Side-chain replacements in a minibinder against the methyltransferase RsmD

The starting design was a 69-residue minibinder modelled with its second and third helices against bacterial RsmD, the enzyme that methylates guanine 966 of 16S rRNA. All structures and binding effects described here were computational predictions, with no experimental measurement behind them.

Target sequence: MRIIAGTGKGRRLAPVKGRGIRPTQDRIREAVFNILEPYGPFYRVADLFAGSGALGLEAVSRWGGEAVLVDRSPEAVRGLKENINRLGFGERCRVIRRDLARGLGFLAEQGSSFDLIFLDPPYGRGWCEKIVPPLLTLPLLSREGVLVLEHDLEEPVPEQVGEWSVADRRRYGRTRVSFYHFRKGS

Starting binder: MDLREYGAGLPAPELVEELERLLRGAKTAEEAREIIRILLQSPAFKSRRERERAFRRLRRVYWRWLLRR

Backbone model:
Amino acid sequence: MRIIAGTGKGRRLAPVKGRGIRPTQDRIREAVFNILEPYGPFYRVADLFAGSGALGLEAVSRWGGEAVLVDRSPEAVRGLKENINRLGFGERCRVIRRDLARGLGFLAEQGSSFDLIFLDPPYGRGWCEKIVPPLLTLPLLSREGVLVLEHDLEEPVPEQVGEWSVADRRRYGRTRVSFYHFRKGS
Amino acid sequence: MDLREYGAGLPAPELVEELERLLRGAKTAEEAREIIRILLQSPAFKSRRERERAFRRLRRVYWRWLLRR
Repeated sequence: MRIIAGTGKGRRLAPVKGRGIRPTQDRIREAVFNILEPYGPFYRVADLFAGSGALGLEAVSRWGGEAVLVDRSPEAVRGLKENINRLGFGERCRVIRRDLARGLGFLAEQGSSFDLIFLDPPYGRGWCEKIVPPLLTLPLLSREGVLVLEHDLEEPVPEQVGEWSVADRRRYGRTRVSFYHFRKGS
Repeated sequence: MDLREYGAGLPAPELVEELERLLRGAKTAEEAREIIRILLQSPAFKSRRERERAFRRLRRVYWRWLLRR
């Protein structure tokens, strides 16, 4: 797994135990960032269920903003800190060890709204229906921002939460990526 | 000419005003996005808060520019 573009281009990311390197993950990440390009640059990024930080760290590499990276696993947090150090992104990245089942309120207390939020939750555990509505209801994501949800093809996702809706979705094998945008007068 | 060299050495307030003017006159979405990237990567800002405020200002102009296309 490597950073694809930007200031960290070509740097390897340490894998997290139980989340091995997979070719489709690199291909999906490249495709996601190609889709995001017209809506960027993005300044404040959140990577929820960050794992190795591949999504959040790619964003910092490409656009030079800031990232908050959240995972509950001590192994993931350790790997995130190592990857951040290797990339020289210590001034731009913050790692938070947190179980998102305990709520999202802590993100609203961290400063200004995010411009881009990545969600890559564990498959088949009902995370999409549990976390997307409060994430889009709390003042976490700016109106010009994008929520990127990576999920299993069969996992139901909220199509609309208030003024937010799935504006684009892409399929990569058994993985679907849904893009939420804020809409006026939907 | 690389837009990253444009405005090198300008103080932050002058740089932000100049980049906003360029953004309002952008002919393509690619040009508009590059202007915002230059803002984010500029060394002219004294703090993260100053840079974030400038980003929010230009992002709002860009969003309105997109909606009118």

From helix 2, the binder's Arg33, Ile36 and Leu40 lay along the target's Glu37 to Tyr43 segment, while its Arg37 paired with Glu37. From helix 3, Phe55 rested on the target's Phe42, Tyr43 and Asp115, Arg48 formed a salt bridge with Glu66, and Arg56 and Arg59 did so with Asp115. Each mutant was made from, and compared with, the best design so far, called the reference.

For Phe55Met, the prediction was weakened binding. The binder's phenylalanine had packed against the target's Phe42, Tyr43 and Asp115, whereas the mutant could not be placed reliably. Methionine is also hydrophobic, but its flexible chain probably substituted poorly for a flat ring among aromatic neighbours. Phe55 stayed.

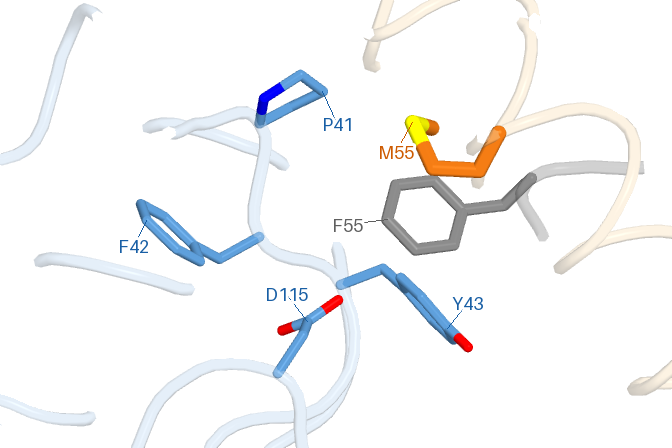
Phe55Met near the target's Phe42, Tyr43 and Asp115, with the old side chain gray, the new one orange and target residues blue. Only one of the repeated predictions is pictured each time, with dashes for its possible hydrogen bonds; the text counts only contacts that most of the models share.

Introducing Leu66Lys was predicted to leave binding about the same. In helix 3, leucine had only grazed the target's Pro38, and lysine hydrogen-bonded to that residue's backbone. The binder shifted, however, and among other changes its Arg33 lost a hydrogen bond to the target's Glu37 backbone. Gains and losses may have cancelled, and leucine was retained.

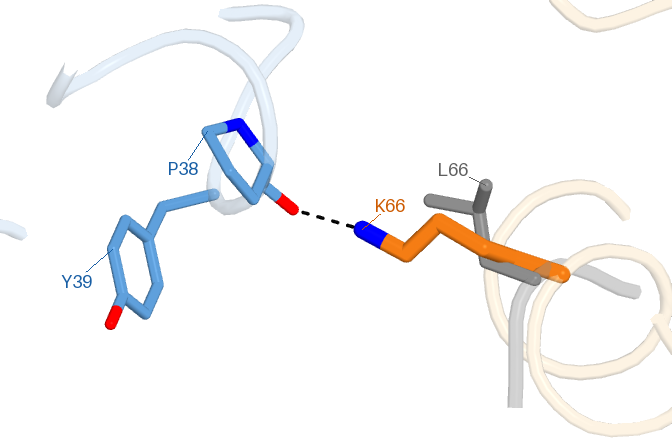
Leu66Lys beside the target's Pro38 and Tyr39, with the old binder laid onto the new pose.

The Arg59Lys mutant bound far better in the model. Arginine had reached the target's Asp115 and the backbone of Glu144. Lysine instead hydrogen-bonded to the backbone of Tyr39 and Pro41 and packed on Glu144, which the binder's Arg60 now also touched. Its compact ammonium group probably suited the backbone carbonyls of this segment well enough to outweigh the lost salt bridge. This mutant became the reference.

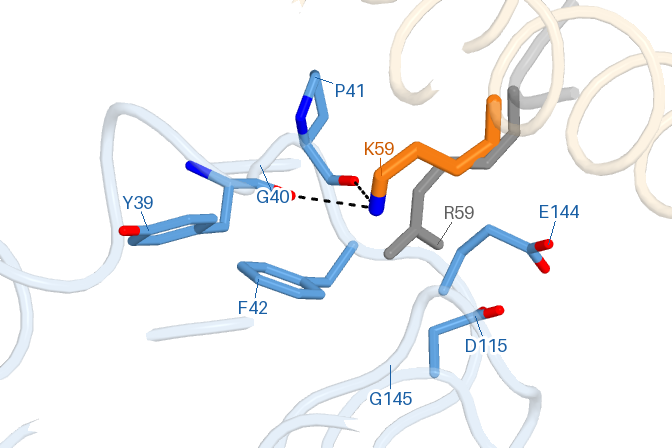
Arg59Lys with the target's Tyr39 to Phe42, Asp115 and Glu144.

The Ala29Leu/Arg33His mutant was predicted to gain affinity. In helix 2, Ala29 had made no lasting contact, but leucine reached the target's Glu37. Arg33 had formed a salt bridge with Glu37 and lain along Pro38, Gly40 and Pro41; histidine hydrogen-bonded to Glu37 and the target's Trp63, also packing on the latter. The binder shifted, and its Arg37 gave up Glu37 to pack on the target's Thr7, Trp63 and Gly64. Closer packing may have repaid the lost salt bridges, although neither replacement could be credited alone. Both were carried forward.

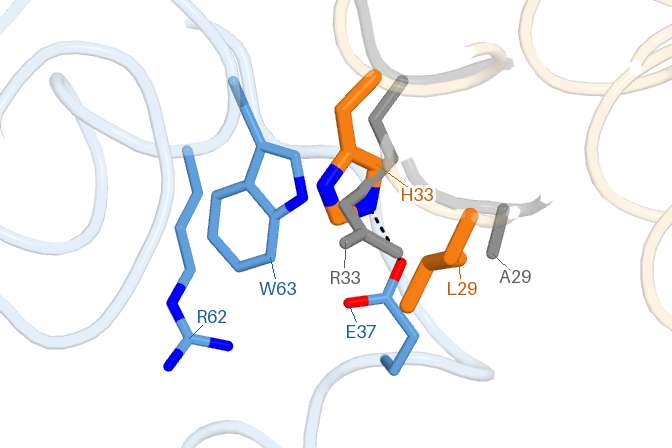
Ala29Leu/Arg33His with the target's Glu37, Arg62 and Trp63, the old binder laid onto the new pose.

Trp63Gln in the binder gave a likely better design than the reference, according to the calculation. By this stage the tryptophan, in helix 3, was hydrogen-bonding to the backbone of the target's Pro38 and Gly40. Glutamine kept those bonds and added Tyr39, presumably because a slim, flexible amide fitted the backbone more readily than a bulky indole. It joined Leu29, His33 and Lys59 in the new reference.

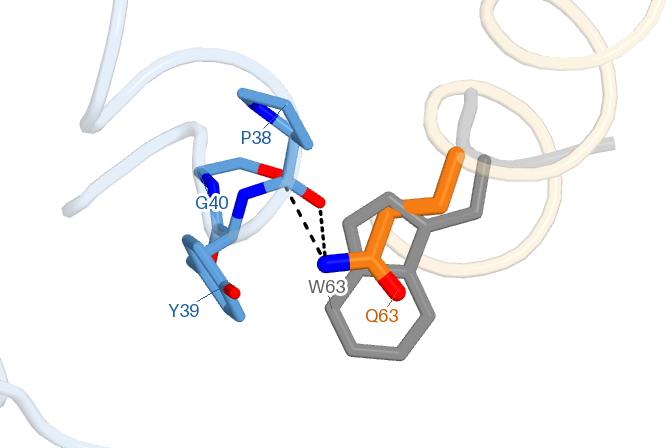
Binder Trp63Gln beside the target's Pro38, Tyr39 and Gly40.

For Glu34Ala/Ile36Val, computed binding was essentially unchanged. Neither residue at binder position 34 had a steady partner, while valine kept isoleucine's packing on the target's Pro41 and also touched its Trp63. The added contact brought no evident benefit, and the pair was not adopted.

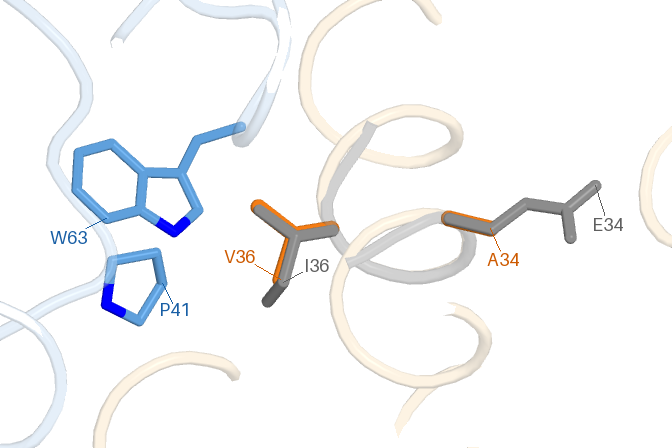
Glu34Ala/Ile36Val with the target's Pro41 and Trp63.

Introducing Tyr62Ser lowered predicted binding sharply. In the reference, this helix 3 tyrosine hydrogen-bonded to the target's Glu37 and packed on Glu37, Gly40 and Pro41. With serine, no dependable complex emerged. Serine has a hydroxyl too, but probably lacked both the reach to deliver it and the ring to cover the loop. Tyr62 was kept.

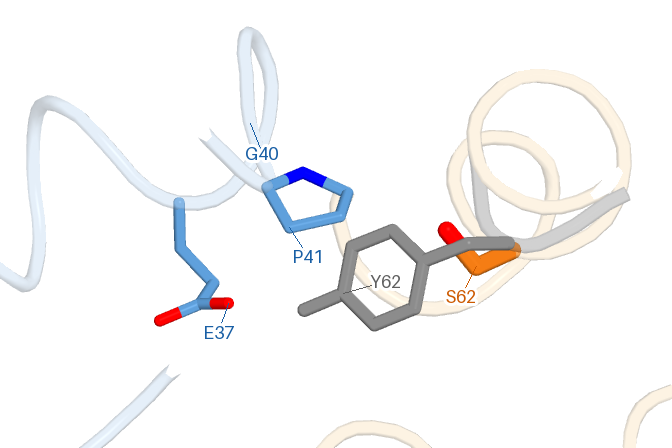
Tyr62Ser near the target's Glu37, Gly40 and Pro41, with the mutant laid onto the earlier pose.

The Leu23Met mutant bound about as well as the reference in the model. Neither hydrophobic side chain at this helix 1 position engaged the target consistently, and leucine remained.

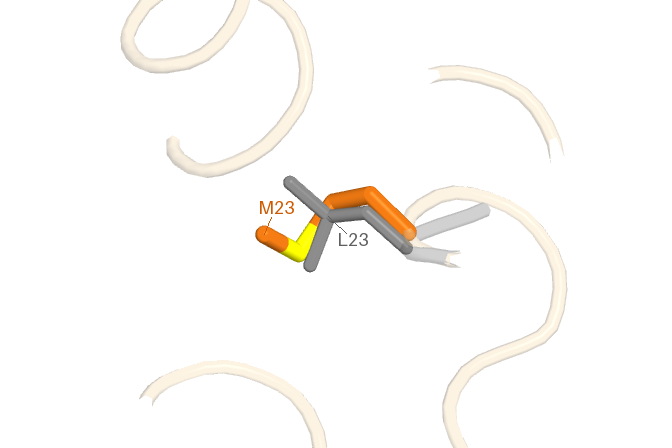
Leu23Met, with no target residue close enough to be drawn.

The Leu66Tyr mutant was expected to keep the affinity of the reference. The binder's leucine now packed on the target's Glu37 and Pro38, and tyrosine did the same. The larger side chain found no new partner and was not taken up.

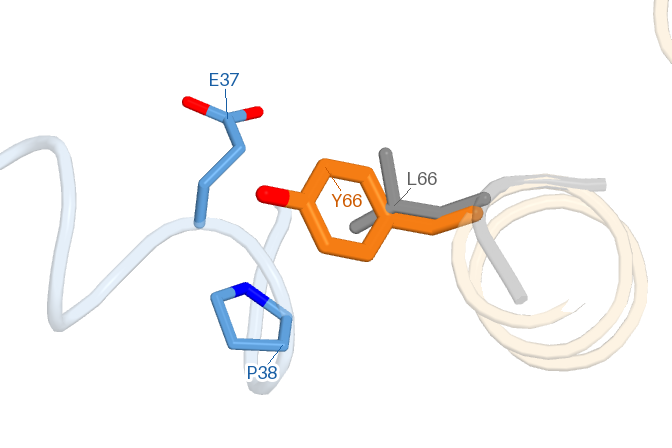
Leu66Tyr beside the target's Glu37 and Pro38.

Arg64Glu in the binder was predicted to be on par with the reference. This helix 3 position made no steady target contact with either charge, which probably explained why the reversal was tolerated. Arginine stayed.

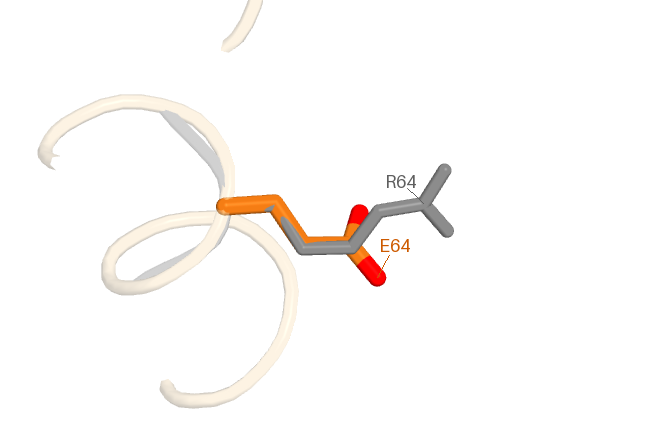
Arg64Glu, with no target residue near enough to be shown.

For Tyr6Phe, the computed result was again little change in binding. The replacement removed a hydroxyl from a binder loop residue that had no regular contact with the target before or after, and it was set aside.

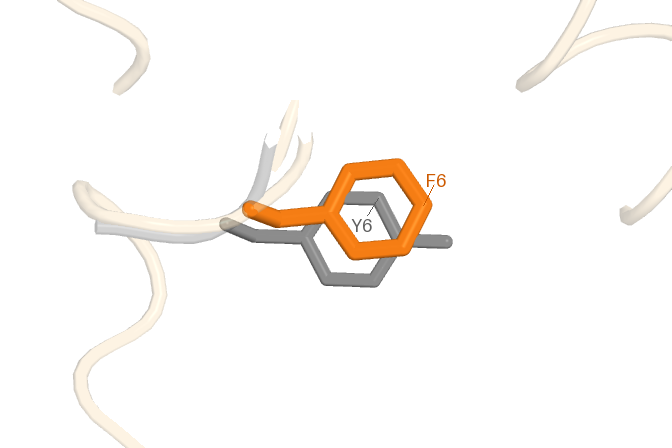
Tyr6Phe, with no target residue within drawing range.

Introducing Ile36Val alone left predicted binding intact. Valine again packed on the target's Pro41 and Trp63, and the binder's His33 gained a contact with the target's Arg62. Either branched hydrophobic residue apparently served to cover the proline, so the reference stood.

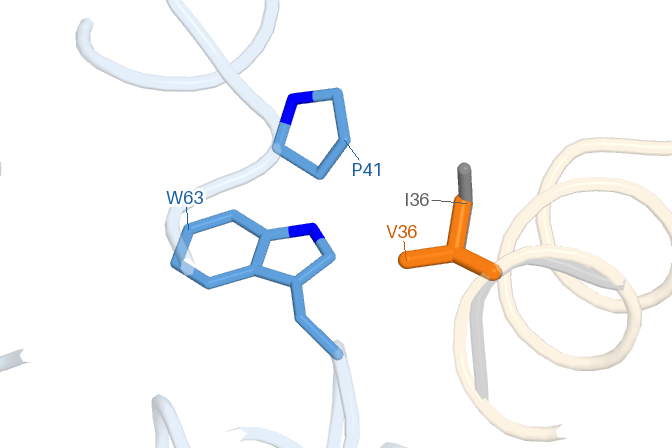
Ile36Val with the target's Pro41 and Trp63.

The combined Ile36Val/Leu66Tyr mutant also bound about the same in the model. Valine lay on the target's Pro41 and Trp63, tyrosine on Glu37 and Pro38, and the binder's His33 again touched the target's Arg62. Joining these individually neutral replacements revealed no cooperation, and neither was retained.

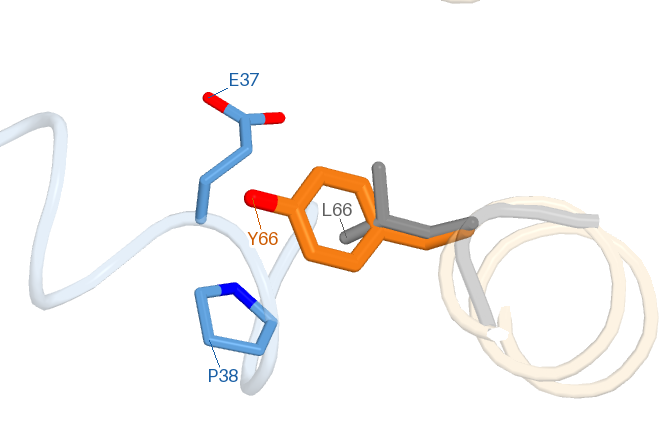
Leu66Tyr in the Ile36Val/Leu66Tyr mutant, beside the target's Glu37 and Pro38.

The Leu66Tyr/Leu67Arg mutant was predicted to hold the affinity of the reference. Tyrosine preserved the packing on the target's Glu37 and Pro38, while arginine, like the leucine it replaced, found no lasting partner. Both leucines stayed.

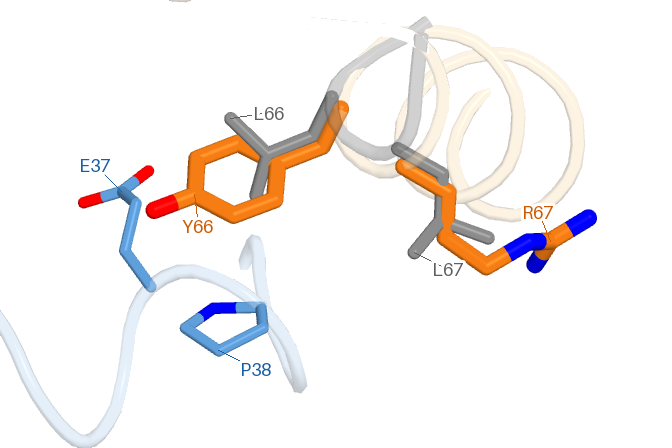
Leu66Tyr/Leu67Arg near the target's Glu37 and Pro38.

Lys59Thr/Gln63Glu made a far poorer binder than the reference, by prediction. The binder's Lys59 and Gln63 had together hydrogen-bonded along the target backbone from Pro38 to Pro41, and the mutant had no reliable placement. Threonine was probably too short to reach, and charged glutamate cannot donate hydrogen bonds to carbonyls, but their separate effects were unresolved. The pair was rejected.

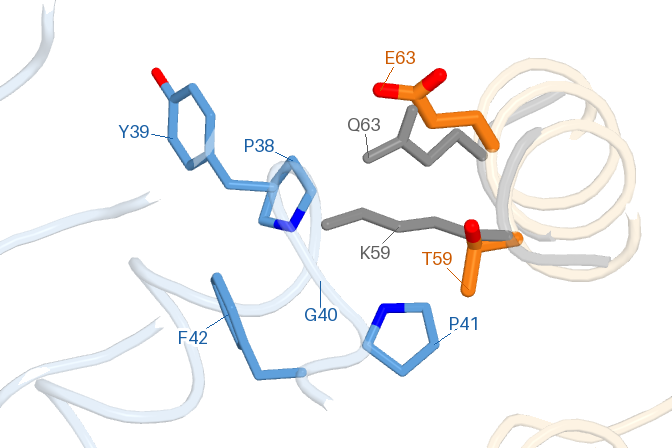
Lys59Thr/Gln63Glu near the target's Pro38 to Phe42, with the mutant laid onto the earlier pose.

For Arg51Gln/Lys59Leu, predicted binding was greatly weakened. The binder's Arg51 had packed on the target's Tyr43, and Lys59 had bonded to the Tyr39 and Pro41 backbone while resting on Gly40 and Pro41. The mutant yielded no credible pose. Leucine's lack of a hydrogen-bond donor was a plausible cause, though the change beside Tyr43 may have contributed. Neither replacement was kept.

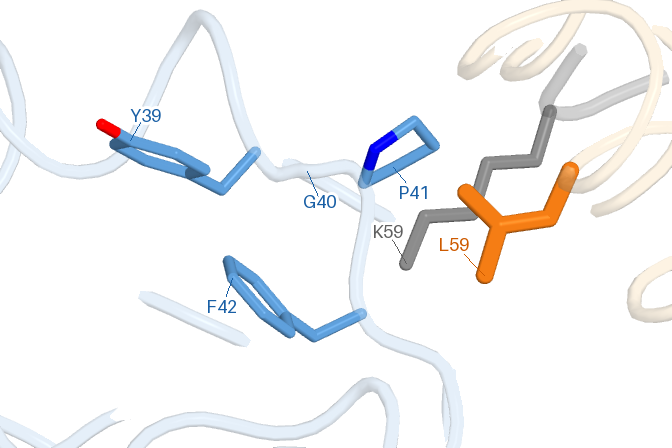
Lys59Leu in the Arg51Gln/Lys59Leu mutant, near the target's Tyr39 to Phe42.

The best design overall was Ala29Leu/Arg33His/Arg59Lys/Trp63Gln. It had a confidently modelled interface and was predicted to bind far better than the starting design.

Final binder: MDLREYGAGLPAPELVEELERLLRGAKTLEEAHEIIRILLQSPAFKSRRERERAFRRLKRVYQRWLLRR

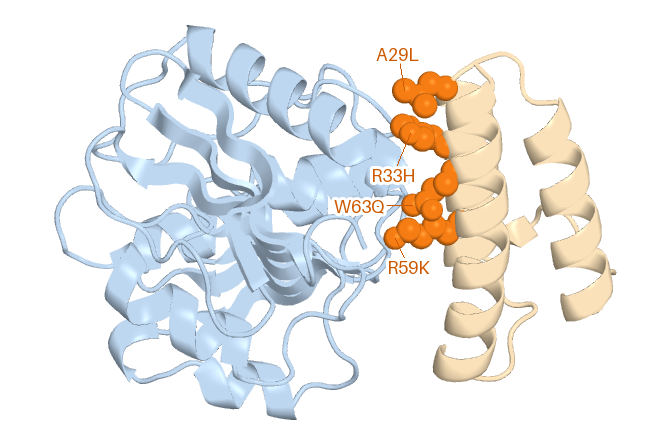
The final complex, with the target pale blue, the binder pale orange and side chains that differ from the start as orange spheres.

The predictions favored a binder that gripped the target's Glu37 to Tyr43 segment through both its backbone and its side chains. Lysine at binder position 59 and glutamine at 63 supplied flexible hydrogen-bond donors for the backbone. Aromatic rings were preferred at 55, against the target's Pro41, Phe42 and Tyr43, and at 62, where tyrosine also bonded to Glu37. Leu29 and His33 were favored as a pair beside the target's Glu37 and Trp63. Position 36 accepted either isoleucine or valine, 66 tolerated varied side chains, and the replacements tried at 6, 23, 34, 64 and 67 made little difference. The models argued against removing the ring at 55 or 62, and against paired changes that took away Lys59. They also cautioned against preserving salt bridges for their own sake, since trading one for backbone hydrogen bonds accompanied a large predicted gain.